# Mutations in a nanobody designed against an Alteromonadales antidote protein

The starting design was a 116-residue nanobody (VHH) set against an addiction module antidote protein from Alteromonadales, possibly a single domain of it. All structures and effects on binding described here were predicted by computation, and none was measured in a laboratory.

Target sequence: MTEQLTEFNPFEFMETQDEINAFLLECYQDEDPNTFVTALGQLVKLHGVSSVAEQAGLNRESMYKTFNGKTQPKWDTIVRVMKTLHVNMSFA

Starting design: QLQLVESGGGLVQAGGSLRLSCTASGSADILGWFRQGPGKEREFVAYIVVASGATYYADSVKGRFTISRDNAKNTLYLQMNSLKSEDTAVYYCAAMYLSTMEFDVWGKGTRVTVSS

Predicted structure:
């Protein structure tokens, strides 16, 4: 692939919140904690980074840093984004 | 290295059916089918989440194509029914690991030609 990678976002083809939540739960269960952050970033990208930041009460620069794959995000940031996107994972 | 090998492509008349197979040499978290028609960009067709069995489709193939997997044979299938001329393409099997969230592994493709 050249400069622009294939723009595939798995959440683009999901129709329900239950599907989104189930996929994120699977990512959460991966041995690498960054897997969940990367997946959540794809969902944020689908809804628009600036829009999600505004709704979550977060700085847009903080959102970009959180999901650029180079930092370990604060739990507060992750929780605010999850609430904004209606992510709900049931842990038995 | 994970390797993906497609088979089952061929010439088929419009309205007909064809089943593609993709044999994987190892494991992946998500398996999918993409296609590239003449003069077009490669486009998504369908994917399956291996652990849950959940399946997802492009709108253009919903109701006509079915993605499935034989876990014992490590083989991905694409059942294509009610084929149309616009389904003519090279079909690619692809794999993703959740750790990268990108389809990083691709087969060489199998050609499907739908004639009127």
């Amino acid at each position: 692939m050249t400069e622009q990678l294939t723009e595939f976002n798995p959440f683009e083809f999901m129709e329900t919140q239950d599907e989104i939540n189930a996929f994120l739960l699977e990512c959460y269960q991966d041995e690498d904690p960054n897997t969940f952050v990367t997946a959540l970033g794809q969902l944020v990208k689908l809804h628009g980074v600036s829009s999600v930041a505004e709704q979550a009460g977060l700085n847009r620069e903080s959102m970009y840093k959180t999901f650029n794959g180079k930092t370990q995000p604060k739990w507060d940031t992750i929780v605010r984004v999850m609430k904004t996107l209606h992510v709900n994972m049931s842990f038995a | 290295q994970l390797q993906l090998v497609e088979s089952g492509g061929g010439l088929v008349q419009a309205g007909g059916s064809l089943r593609l197979s993709c044999t994987a040499s190892g494991s992946a978290d998500i398996l999918g089918w993409f296609r590239q028609g003449p003069g077009k960009e490669r486009e998504f067709v369908a994917y399956i989440v291996v652990a849950s069995g959940a399946t997802y489709y492009a709108d253009s193939v919903k109701g006509r194509f079915t993605i499935s997997r034989d876990n014992a044979k490590n083989t991905l299938y694409l059942q294509m029914n009610s084929l149309k001329s616009e389904d003519t393409a090279v079909y690619y099997c692809a794999a993703m690991y959740l750790s990268t969230m990108e389809f990083d592994v691709w087969g060489k493709g199998t050609r499907v030609t739908v004639s009127s």

Residues are numbered sequentially along each chain, not by an antibody scheme. Binder Phe34, Phe44, Tyr47, Met96 and Phe103 gathered around target Phe8, while binder Ile30, Val49, Leu98 and Met101 met target Phe23 on a helix. Binder Tyr56 lay against target Phe13, Met14 and Glu19, and binder Lys62 formed a salt bridge with target Glu15.

(1) The first candidate combined Y56R and F103Y, replacing the tyrosine on target Phe13, Met14 and Glu19 and a phenylalanine on target Phe8. The predicted change in binding was a large decrease, and the starting design was kept. No reliable pose emerged. A charge beside nonpolar side chains may have been costly, as may the added hydroxyl.

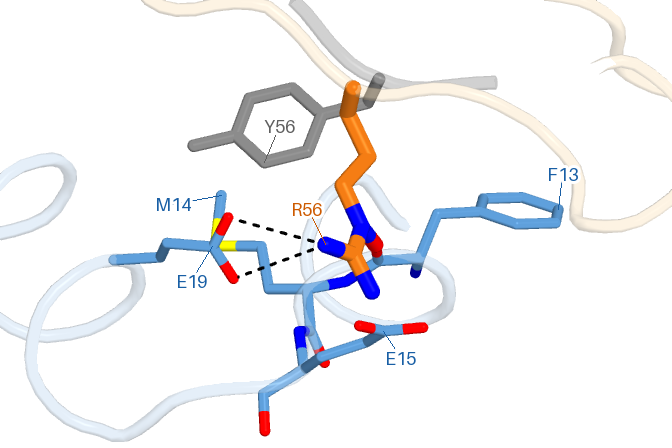
Y56R beside target Phe13, Met14, Glu15 and Glu19, with the old side chain in gray, the new one in orange and target residues in blue. Here and below, any dashes link polar atoms that lie close in one sampled model; a bond that most other predictions lack is treated as absent in the text.

(2) This candidate carried S52Q, Y56H, S99L and F103M. The serines had grazed target Glu26 and Thr35, respectively, and the aromatic residues sat as above. The set left predicted affinity about unchanged and was not adopted. Binder Gln52 hydrogen-bonded to target Glu26 and the Ala22 backbone, and binder Leu99 reached target Asp32 and Asn34. Binder His56 and Met103 kept their predecessors' partners, which may explain the tolerance.

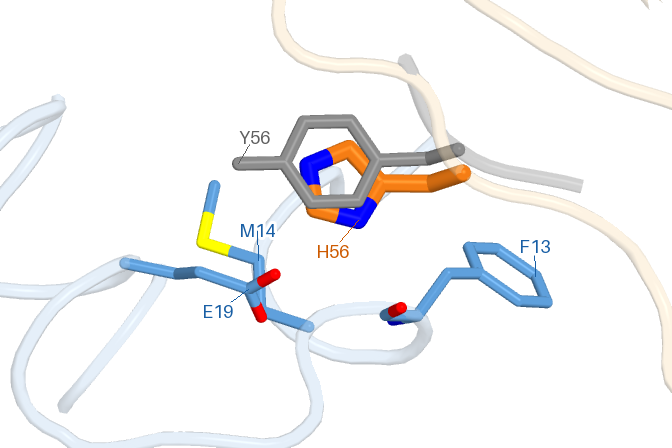
Y56H with target Phe13, Met14 and Glu19.

(3) Y97K was paired with M101T. Binder Tyr97 had no steady contact, whereas Met101 touched target Pro10, Phe23, Thr38 and Ala39. Engineered into the starting design, the pair tightened predicted binding, giving a new best design so far. Binder Thr101 met target Gln42 and formed a backbone-to-backbone hydrogen bond with target Phe8. Binder Glu102 gained target Leu5 and Thr6, and binder Tyr47 gained target Phe13. The shorter side chain at 101 probably let the binder loop settle along the target's N-terminal stretch, although neither mutation was tested alone.

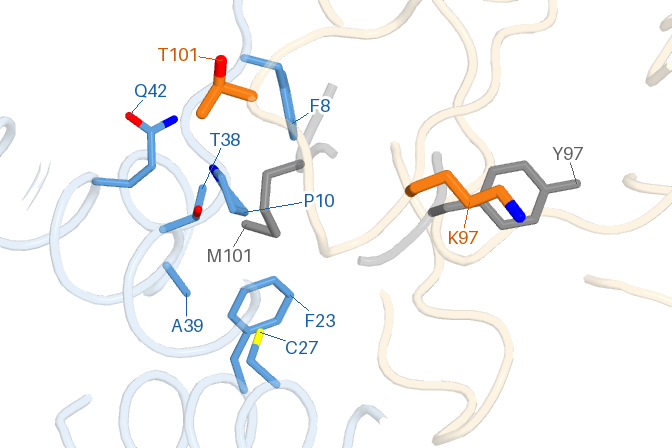
M101T and Y97K with target Phe8, Pro10, Phe23, Thr38 and Gln42.

(4) I30V, Y47W, Y56N and F103L came next. Binder Ile30 had touched target Phe23, and binder Tyr56 its usual patch. Binder Tyr47 had contacted target Phe8, Pro10 and Phe13, while binder Phe103 lay on target Phe8 and paired with the Thr6 backbone. The computed result was a large decrease in binding, and the candidate was dropped. It could not be placed with confidence, perhaps because so much of the nonpolar surface was reshaped at once.

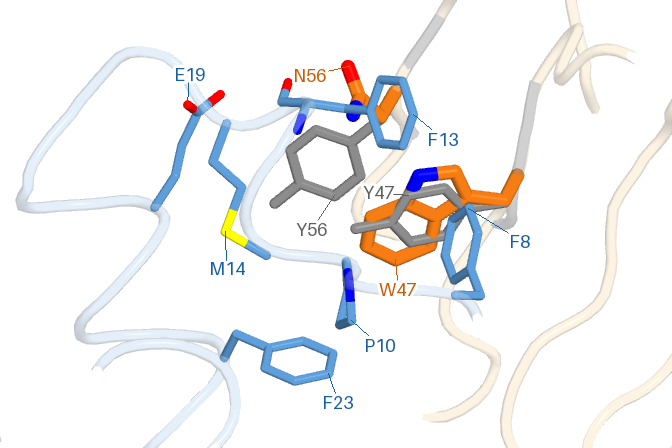
Y47W and Y56N laid onto the earlier design's pose, with target Phe8, Pro10, Phe13, Met14 and Glu19.

(5) Y47L, S52Q, L98S and F103Y altered two rings on target Phe8, the serine near target Glu26, and the leucine against target Phe23, Glu26 and Cys27. Their effect was to lower predicted affinity sharply, and none was retained. No dependable pose was found. Removing bulk from both nonpolar patches was a plausible cause.

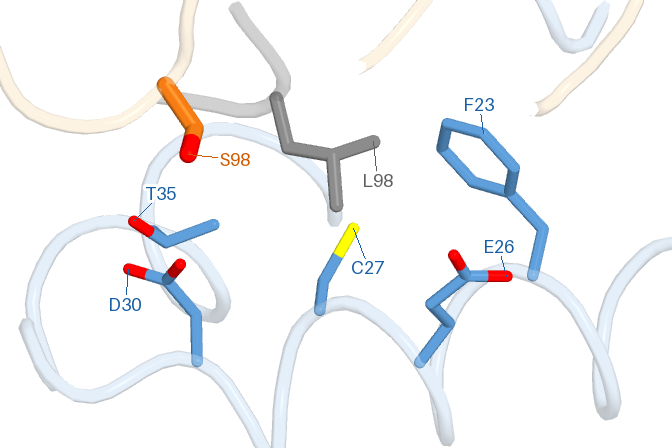
L98S laid onto the earlier design's pose, with target Phe23, Glu26, Cys27, Asp30 and Thr35.

(6) Y47V came with S99K. Binder Tyr47 had covered target Phe8, Pro10 and Phe13 and hydrogen-bonded to the Pro10 backbone, while binder Ser99 brushed target Thr35 and Thr38. Built into the best design so far, the mutations loosened predicted binding and were discarded. Binder Val47 reached only target Phe8, which binder Phe34 no longer touched, and binder Lys99 rested on target Thr35. Valine was probably too short to stand in for the ring.

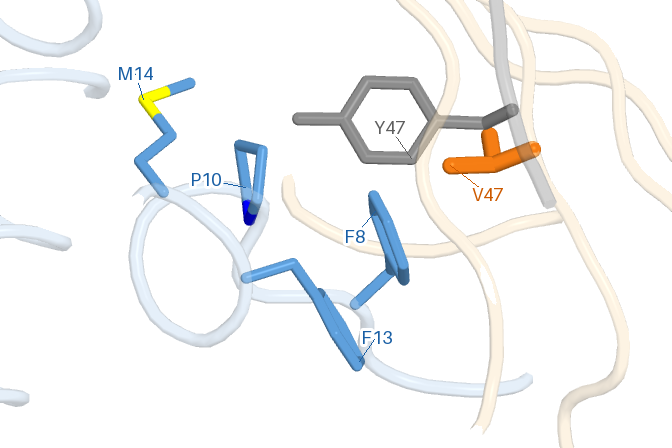
Y47V with target Phe8, Pro10, Phe13 and Met14.

(7) This candidate joined I30N, Y47F, T100P and T101R. The old residues had met, in order, target Phe23; Phe8, Pro10 and Phe13; Thr38, faintly; and Phe8 and Gln42. The modelled change in binding was a large decrease, so the set was rejected. Without a credible pose the cause stayed uncertain, although phenylalanine lacks tyrosine's hydroxyl and proline could have distorted the loop.

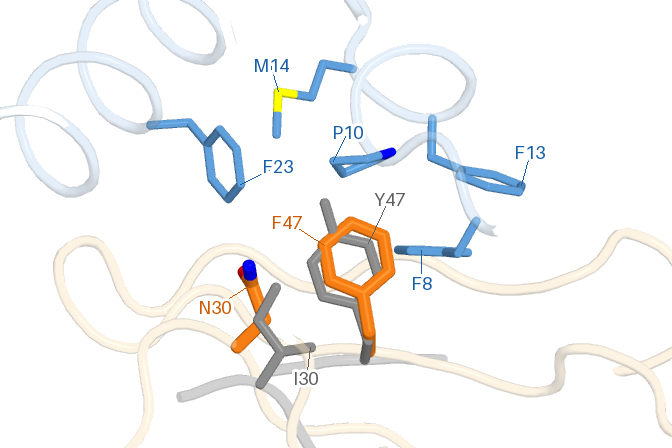
Y47F and I30N with target Phe8, Pro10, Phe13, Met14 and Phe23.

(8) A51K alone replaced an alanine that only just reached target Glu26. The mutation raised predicted affinity and was carried forward with Y97K and M101T. Binder Lys51 lay against target Glu26. Its longer reach and positive charge probably suited this acidic spot, though no salt bridge was seen.

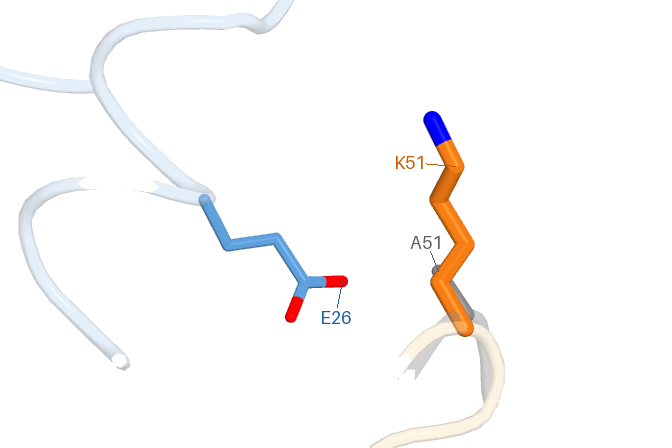
A51K with target Glu26.

(9) I30H, S52T, Y56M and S99T changed residues that had touched, respectively, target Phe23; Glu26, lightly; Phe13, Met14 and Glu19; and Thr35. Introduced into the best design so far, they greatly loosened predicted binding and were not kept. Binder His30 hydrogen-bonded to target Glu26 instead of covering Phe23, binder Met56 missed target Glu19, and the threonines made little contact. Binder Tyr47 lost target Pro10, and binder Phe34 lost target Phe8. These losses apparently outweighed gains elsewhere, such as binder Met96 reaching target Phe23.

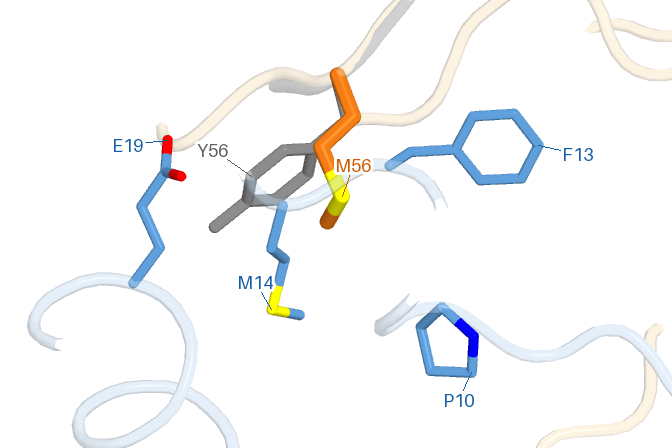
Y56M with target Pro10, Phe13, Met14 and Glu19.

(10) V49K, S52H, L98S and S99L were made together. Binder Val49 and Leu98 had shared target Phe23, the leucine also touching target Glu26 and Cys27, and the serines lay by target Glu26 and Thr35. Predicted binding showed a large decrease, and the candidate was set aside. No trustworthy pose remained, possibly because charged and polar groups had replaced nonpolar cover over target Phe23.

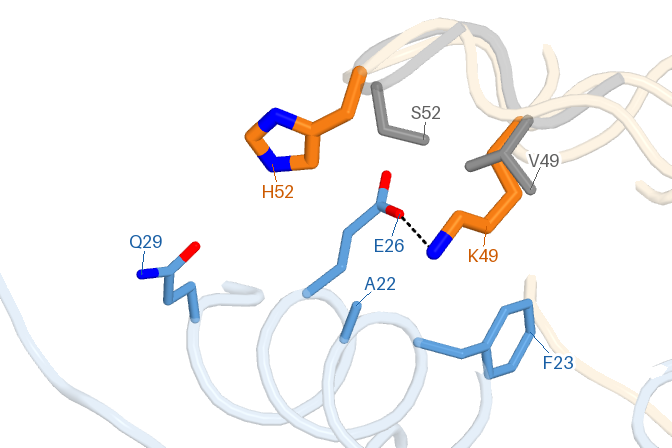
V49K and S52H with target Ala22, Phe23, Glu26 and Gln29.

(11) This candidate carried V49T, K51R, G53S and T101M. The valine had touched target Phe23, the lysine target Glu26, the glycine nothing steadily, and the threonine target Phe8 and Gln42. Together the mutations lowered predicted affinity and were dropped. Binder Thr49 held target Phe23, and binder Arg51 added a hydrogen bond to target Gln29. Binder Met101 returned to target Phe23, Thr38 and Ala39, but the backbone bonds to target Phe8 and Thr6 disappeared, a likely source of the decline.

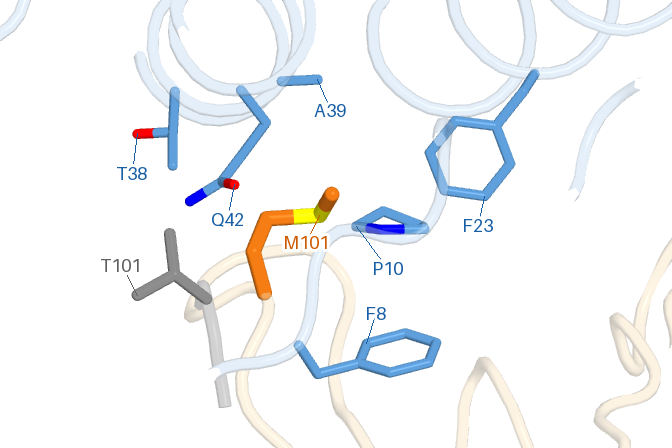
T101M with target Phe8, Pro10, Phe23, Thr38, Ala39 and Gln42.

(12) K51S and T101M replaced the lysine on target Glu26 and the threonine on target Phe8 and Gln42. Placed in the best design so far, they loosened modelled binding and were not retained. Binder Ser51 hydrogen-bonded to target Glu26, and binder Met101 regained its original contacts, again without the backbone bonds to target Phe8 and Thr6. This suggested that backbone pairing mattered more than methionine packing, although losing the lysine may also have contributed.

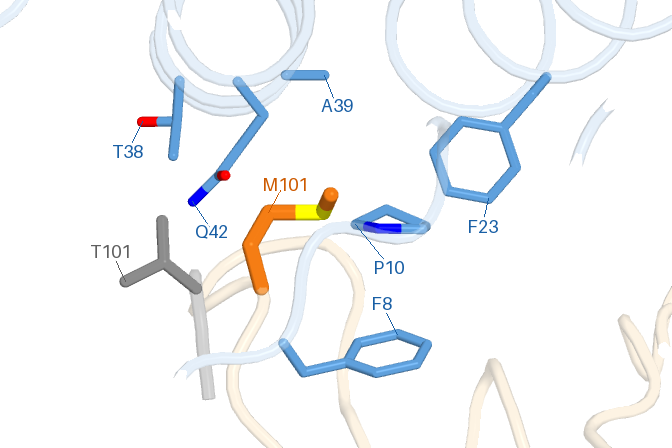
T101M among target Phe8, Pro10, Phe23, Thr38, Ala39 and Gln42.

(13) V49T and K51R, at residues touching target Phe23 and Glu26, accompanied the reversions K97Y and T101M. Binder Lys97 had no steady partner, while Thr101 met target Phe8 and Gln42. The expected change in binding was a decrease, and the set was discarded. Binder Thr49 and Arg51 kept the existing partners, and Tyr97 found none. Binder Met101 lacked the backbone bond to target Phe8, and binder Leu98 left target Phe23 and Glu26; either loss could have mattered.

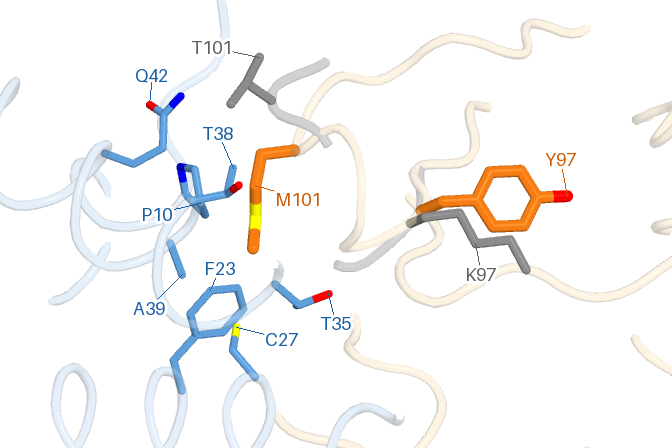
T101M and K97Y with target Pro10, Phe23, Thr38, Ala39 and Gln42.

(14) T100L, T101Y, E102R and F103Y rewrote a stretch that had skimmed target Thr38, touched Gln42 and paired with the Thr6 and Phe8 backbones. The mutations lowered computed affinity greatly and were rejected. Backbone pairing survived, binder Tyr101 added target Pro10, Thr38 and Ala39, and binder Arg102 added target Glu7. However, binder residue 103 lost a hydrogen bond to target Thr6, and binder Leu98 lost target Glu26 and Cys27. The bulkier loop may have shifted the fit.

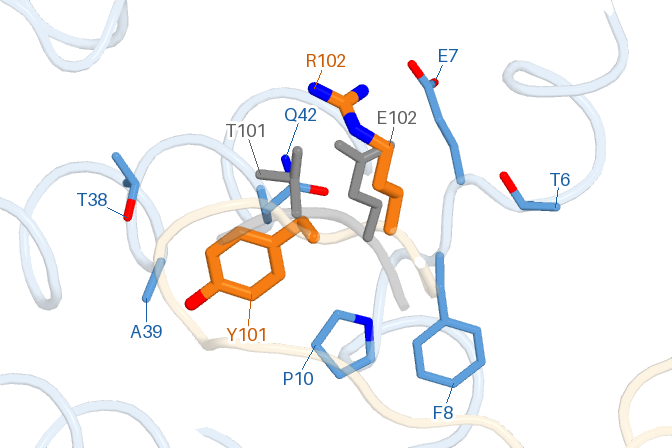
T101Y and E102R with target Thr6, Glu7, Phe8, Pro10, Thr38 and Gln42.

(15) Y56L alone replaced the ring on target Phe13, Met14 and Glu19. Engineered into the best design so far, it loosened predicted binding severely and was not adopted. Binder Leu56 traded target Glu19 for Pro10. Binder Tyr47 lost target Phe13 and its hydrogen bond to Pro10, binder Val49 left target Phe23, and binder Asp59 approached the like-charged target Glu15. In this background, leucine seemed to unsettle the surrounding contacts.

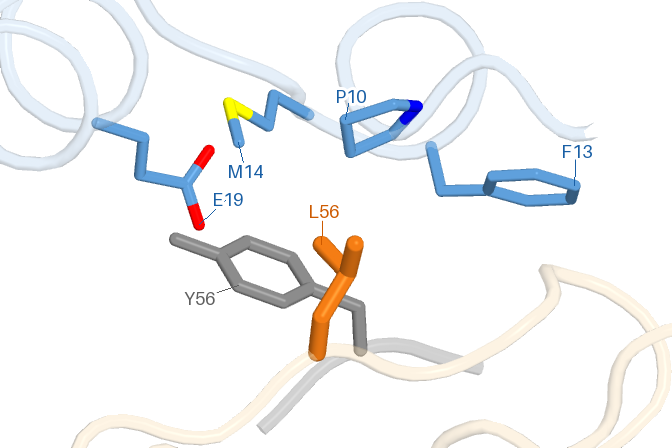
Y56L with target Pro10, Phe13, Met14 and Glu19.

(16) E102R reversed the charge of a residue resting on target Thr6. The predicted change in binding was essentially none, so the glutamate stayed. Binder Arg102 touched target Leu5 and formed a salt bridge with target Glu7, to which binder Thr101 also hydrogen-bonded. The charge pair may have done little more than repay the cost of shedding water.

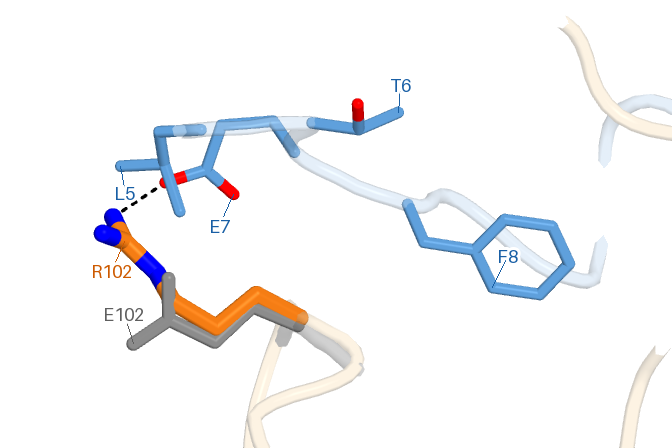
E102R with target Leu5, Thr6, Glu7 and Phe8.

(17) V49T, A54S, Y56L and T100S were combined. The valine had touched target Phe23 and the tyrosine target Phe13, Met14 and Glu19; the alanine had no steady partner, and the threonine grazed target Thr38. The set raised predicted affinity and was kept. Binder Thr49 met target Glu26, binder Leu56 covered target Pro10, Phe13 and Met14, and neither new serine made lasting contact. As with Y56L alone, binder Ser52 hydrogen-bonded to target Glu26 and binder Tyr47 lost contacts; binder Ile30 also left target Phe23. The contacts did not explain the opposite outcomes.

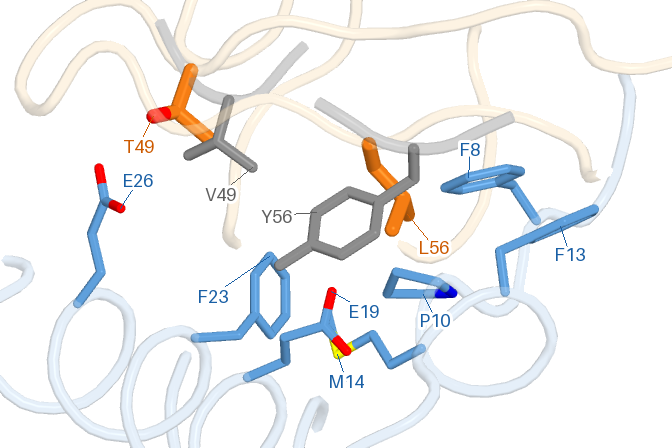
Y56L and V49T with target Pro10, Phe13, Met14, Glu19, Phe23 and Glu26.

Candidate 17 was the best overall, with predicted binding far better than that of the starting design. It carried V49T, A51K, A54S, Y56L, Y97K, T100S and M101T. Its confidently modelled interface included a hydrogen bond from binder Trp106 to the backbone of target Gln4.

Final design: QLQLVESGGGLVQAGGSLRLSCTASGSADILGWFRQGPGKEREFVAYITVKSGSTLYADSVKGRFTISRDNAKNTLYLQMNSLKSEDTAVYYCAAMKLSSTEFDVWGKGTRVTVSS

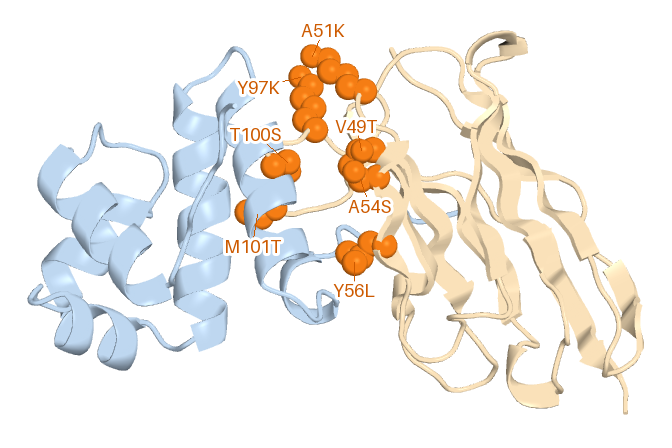
The whole final complex, with the target in pale blue, the binder in pale orange and side chains that differ from the start as orange spheres.

For this target, the predictions favored nonpolar cover over Phe8, Pro10, Phe13, Met14 and Phe23, supplied by aromatic residues at binder positions 44, 47 and 103, leucine at 98, and the side chain at 56. Binder position 56 depended on context: tyrosine served, histidine was tolerated in one combination, and leucine fared poorly alone but well alongside V49T, A54S and T100S. The predictions also favored backbone pairing of binder residues 101 and 103 with target Phe8 and Thr6, with a small threonine at 101. Lysine suited binder position 51, near target Glu26, and binder Lys62 retained its salt bridge to target Glu15.

The predictions argued against replacing binder Ile30 or Tyr47, and against serine at 98, large residues at 101 or tyrosine at 103, although each was tested only alongside other mutations. Additional hydrogen bonds or a new salt bridge did not reliably improve predicted binding.